The target is a flagellar synthesis protein from Oxalobacteraceae, possibly just one domain of it. The binding site is a largely helical surface where hydrophobic side chains lie among charged ones.

Target sequence: MDSHEVLSLYESVADITRQMLDAARVGNWEQLAELESRCSTQVAMIKDGEPSAAMTGVVRERKVKIIRKILEDDRQIRDITEPWMARLTTIMNNASNDRNAAQTNPTS

Starting design, a 71-residue minibinder: SAEEELLELLMELFKKLKRDDFSEEEVREIFDKVEELAPNVDDSPEKKAAIRFLRAQFKLRLTAKGLEKLQ

The binder meets the target mainly through helices 1 and 3. Each step mutates the working design, meaning the best binder so far, and is compared with it. All structures and binding effects here are predicted by computation, not measured in a laboratory.

Relative to the starting design, L7M/E46D/F53L/A64P is predicted to bind worse. The variant has no reliable pose, so its contacts are unknown. Shrinking F53, which lies against target W29, L32, T81, W84 and M85, could loosen the interface, and proline could distort helix 3, but neither effect is isolated.

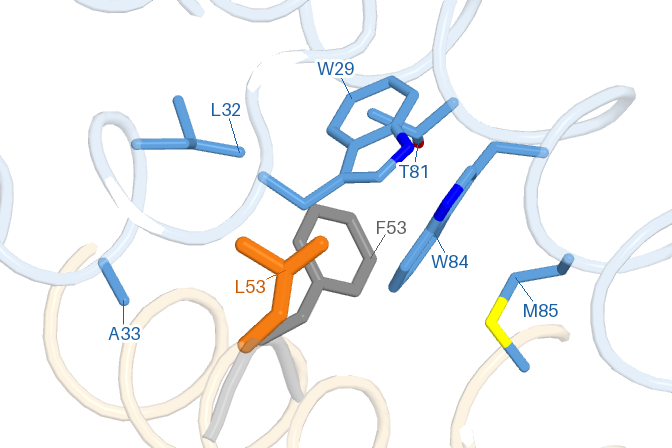
F53L, overlaid on the earlier pose, near target W29, L32, T81, W84 and M85, with the old side chain gray, the new one orange and target residues blue. Dashes in these pictures mark polar contacts in a single prediction; the text goes by what most predictions agree on, which may be fewer bonds.

L7Y produces about equivalent predicted binding. This helix 1 position trades target M92 and N93 for T89, while binder R52 gains a salt bridge to target E30. There seems to be room for a ring, but no net reward.

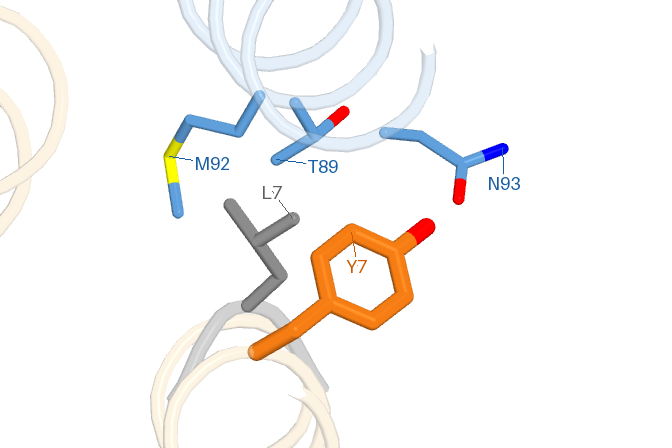
L7Y with target T89, M92 and N93.

The thing to know about R52F is that it leaves the modelled interaction about as strong as before. Arginine in helix 3 rests on target A33, whereas phenylalanine lies against target W29 and E30. Binder D42 loses its salt bridge to target R99.

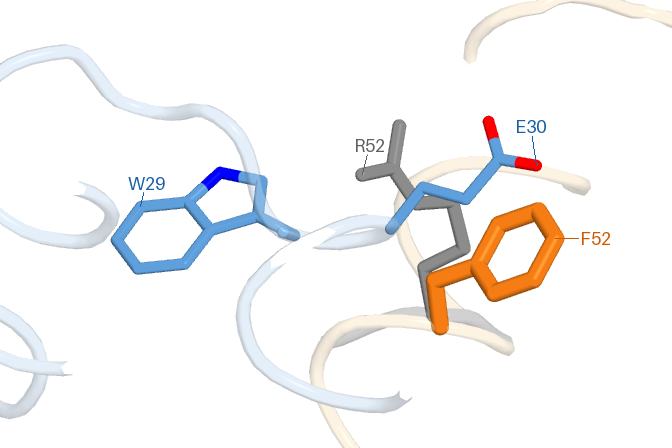
R52F with target W29 and E30, the old binder overlaid on the new pose.

In the model, R52K seems inconsequential for binding. Lysine exchanges the target A33 contact for a salt bridge with E30, while binder E3 and D42 lose theirs with target R99. Position 52 apparently accepts either a positive charge or a ring.

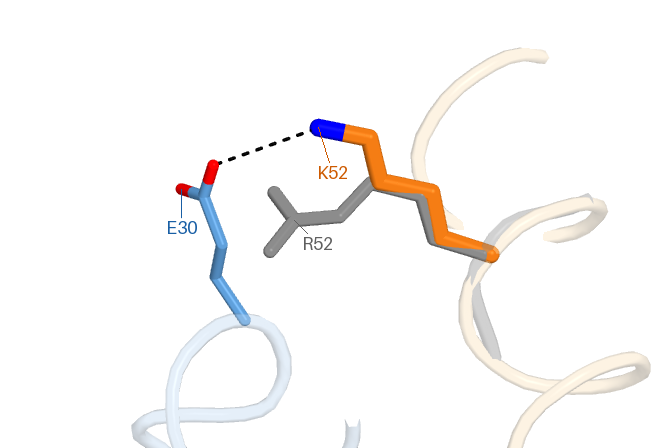
R52K with target E30, the old binder overlaid on the new pose.

For L17A/A49Y/Q57E/Q71I, predicted binding holds steady. Binder Y49 reaches target W84, E57 meets target M85, and the terminal I71 adds target V64 and R68 to its I67 contact. Position 17 has no consistent contact either way. The extra packing brings no net gain, so the starting sequence remains the working design.

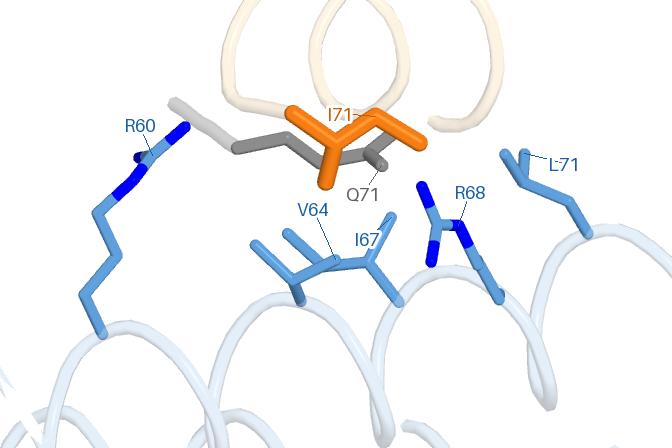
Q71I with target R60, V64, I67, R68 and L71.

Compared with the working design, E46D/A50N/K59I/R61Y is expected to bind far worse. No dependable pose emerges. Originally these binder positions touch target I91, L88, E36 and R78, respectively. Putting polar asparagine against a leucine, or removing the positive charge beside E36, could be costly, but the causes cannot be separated.

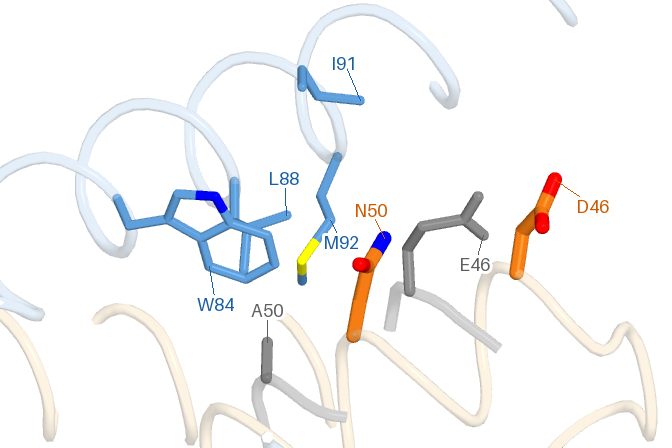
A50N and E46D with target W84, L88, I91 and M92.

L7M alone gives essentially equivalent computed binding. Methionine keeps the hydrophobic contact with target M92 and drops N93. This tolerance suggests that the other mutations account for the loss in the first step.

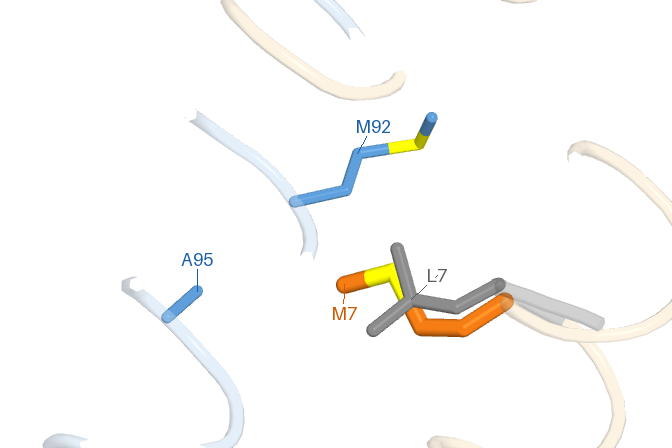
L7M with target M92 and A95, the old binder overlaid on the new pose.

What matters about L70R is that it greatly strengthens the predicted interaction. Leucine, at the end of helix 3, only grazes target Y10, E50 and K63. Arginine forms a salt bridge with target E50 and a backbone hydrogen bond with K63, plausibly anchoring the helix end at a polar patch that leucine cannot use. Elsewhere, binder K18 gains a backbone hydrogen bond with target R78, and binder A49 and A64 meet target W29 and D74, respectively. L70R enters the working design.

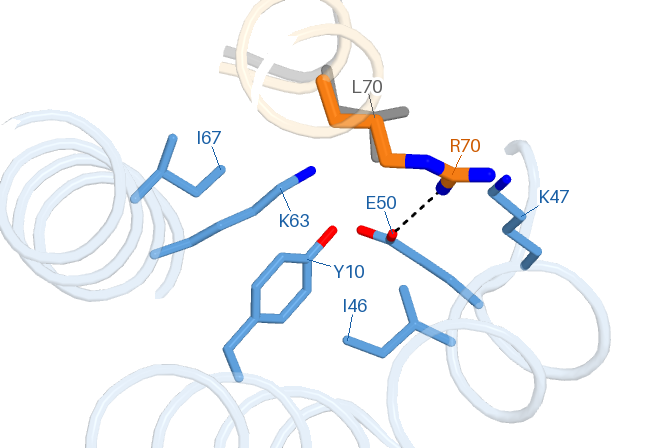
L70R with target Y10, I46, K47, E50, K63 and I67.

Placed in the working design, E4M/M11Q/A50I/R61H appears favorable to modelled binding. In helix 1, M4 newly touches target S96, and Q11 turns a glancing contact with target T89 into a hydrogen bond. In helix 3, I50 extends from target L88 to W84 and R87. Binder R61 pairs with target D74 but sits near the like-charged R78, whereas histidine hydrogen-bonds to D74 and probably eases that repulsion. No single mutation can take the credit, and all four are carried forward.

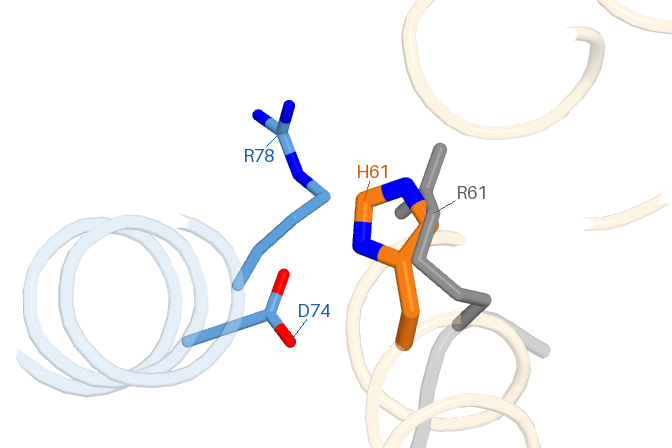
R61H with target D74 and R78.

With L54V/Q57N/K59I/L60Y, predicted binding is much lower. Binder V54 still touches target M85, and N57 loses target R78 but hydrogen-bonds to T81. Binder I59 stays against target E36, now without a complementary charge. Binder Y60 keeps target T17 and M20, hydrogen-bonds to T17, and reaches C39, D74 and I77. The new contacts do not explain the drop, though crowding by tyrosine or the lost charge may contribute.

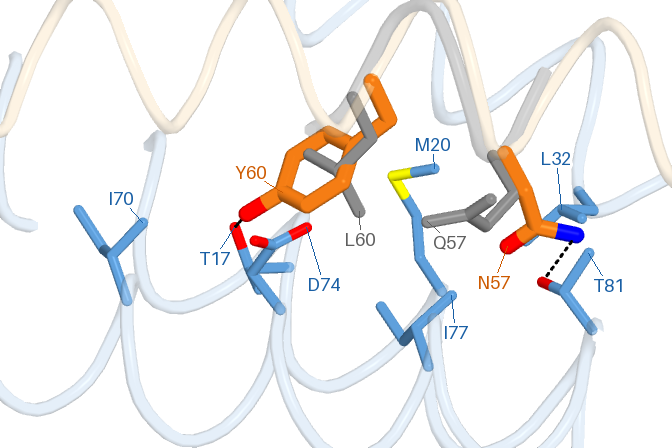
L60Y and Q57N with target T17, M20, L32, I70, D74, I77 and T81.

Relative to the working design, E3N/L7M/L54E/R70M is predicted to bind far worse. Binder N3 loses the salt bridge to target R99, M7 loses target T89, and E54 puts a charge against hydrophobic target M85. Binder M70 touches target K47 and keeps the backbone hydrogen bond with K63, but cannot pair with target E50. That lost pairing and the misplaced charge are plausible causes, though neither is tested alone.

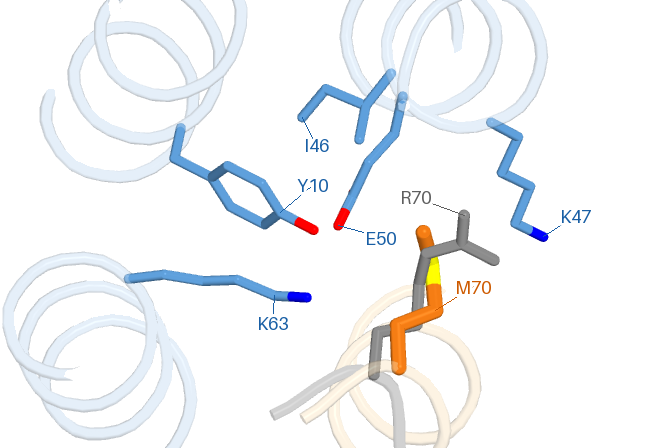
R70M with target Y10, I46, K47, E50 and K63.

F14L/E46Q/K47A/A49M produces looser modelled binding. Binder L14 meets target T81, E82 and M85 as phenylalanine does, but with a smaller side chain. Binder Q46 gives up a salt bridge to target R87, and A47 loses the lysine's packing against target L88, I91 and M92. Firmer contact between binder M49 and target W29 apparently does not compensate.

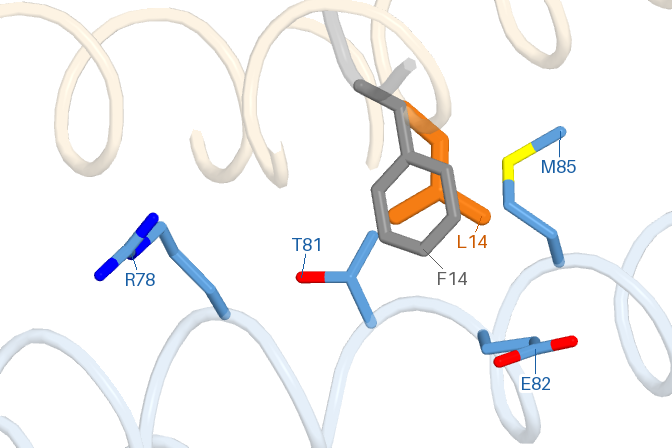
F14L with target R78, T81, E82 and M85.

The point about L54F is that it weakens the predicted interaction. Leucine contacts target M85, and phenylalanine also reaches T81, W84 and L88. However, binder L10 loses target M85 and binder F53 loses target I80, suggesting that the ring displaces its neighbors.

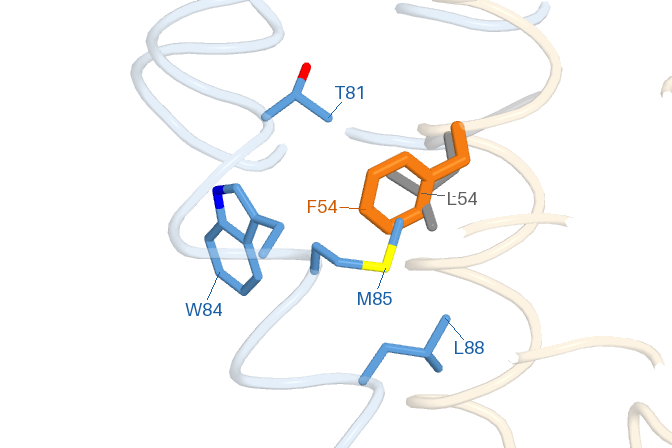
L54F with target T81, W84, M85 and L88.

E3D seems to matter little for computed binding. The shorter acid loses the salt bridge to target R99 and rests on target M92 instead. That bridge, near the start of helix 1, therefore looks dispensable, and the working design is unchanged.

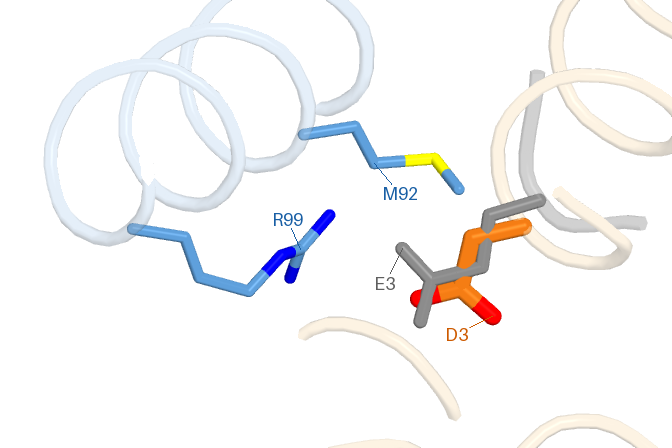
E3D with target M92 and R99.

For L10H, predicted binding is far lower. Histidine, like leucine, touches target M85, but a polar ring is probably a poor match for this hydrophobic spot. The Q11 hydrogen bond from the binder to target T89 and the E46 salt bridge to target R87 also disappear, suggesting a wider disturbance.

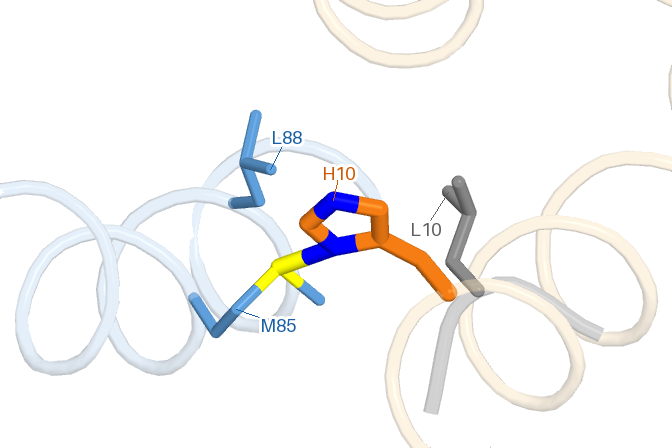
L10H with target M85 and L88.

Against the working design, F53M is expected to bind better. Methionine keeps target W29, L32, T81 and W84 while losing I80, and binder H61 gains contact with target R78. A few other contacts fall away, so contacts alone do not explain the gain. A flexible hydrophobic side chain may simply fit between the target's tryptophans better than a rigid ring. F53M is kept.

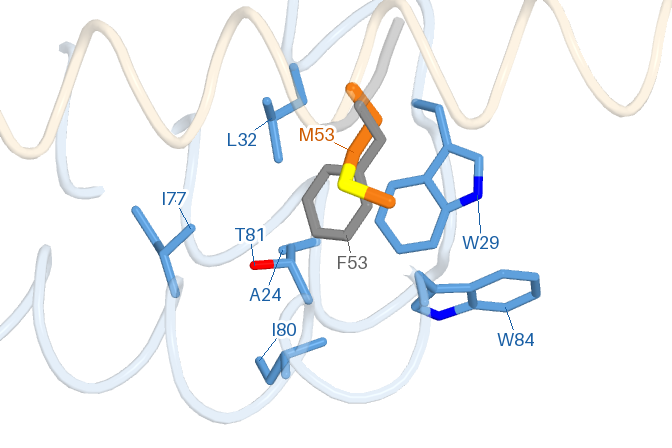
F53M with target A24, W29, L32, I77, I80, T81 and W84.

The best design overall is E4M/M11Q/A50I/F53M/R61H/L70R, which has a confidently modelled interface and is predicted to bind far better than the start.

Final sequence: SAEMELLELLQELFKKLKRDDFSEEEVREIFDKVEELAPNVDDSPEKKAIIRMLRAQFKLHLTAKGLEKRQ

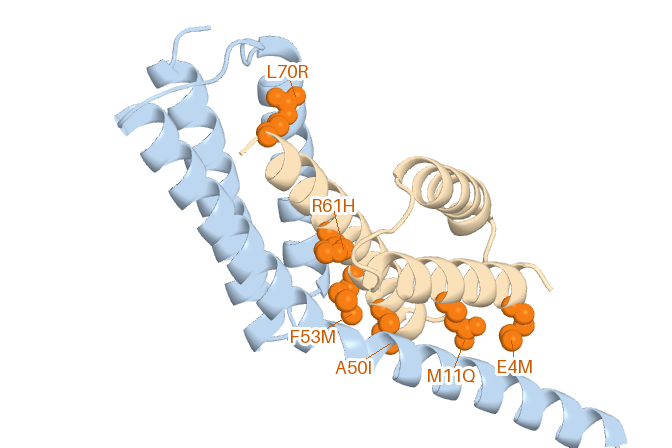
The final complex, with the target pale blue, the binder pale orange and side chains that differ from the start as orange spheres.

The predictions favor a hydrophobic center with well-matched polar groups around it. In the binder, that means methionine at 53 against target W29, L32 and W84, and leucines at 10 and 54 against target M85. Binder F14, I50 and L60 extend this packing, and the long K47 side chain covers target L88, I91 and M92, although none of these four is tested alone.

The clearest polar preference is arginine at binder position 70, paired with target E50. Binder H61 beside target D74 and R78, and binder Q11 beside target T89, are supported only as part of a group. Binder positions 3, 7 and 52 tolerate the single substitutions tried.

The predictions argue against a polar ring at binder position 10 and a bulky ring at 54. Proline in helix 3, a charge at 54 and loss of the lysine at 59 also warrant caution, though they appear only in combinations. Additional contacts do not by themselves improve predicted binding to this target.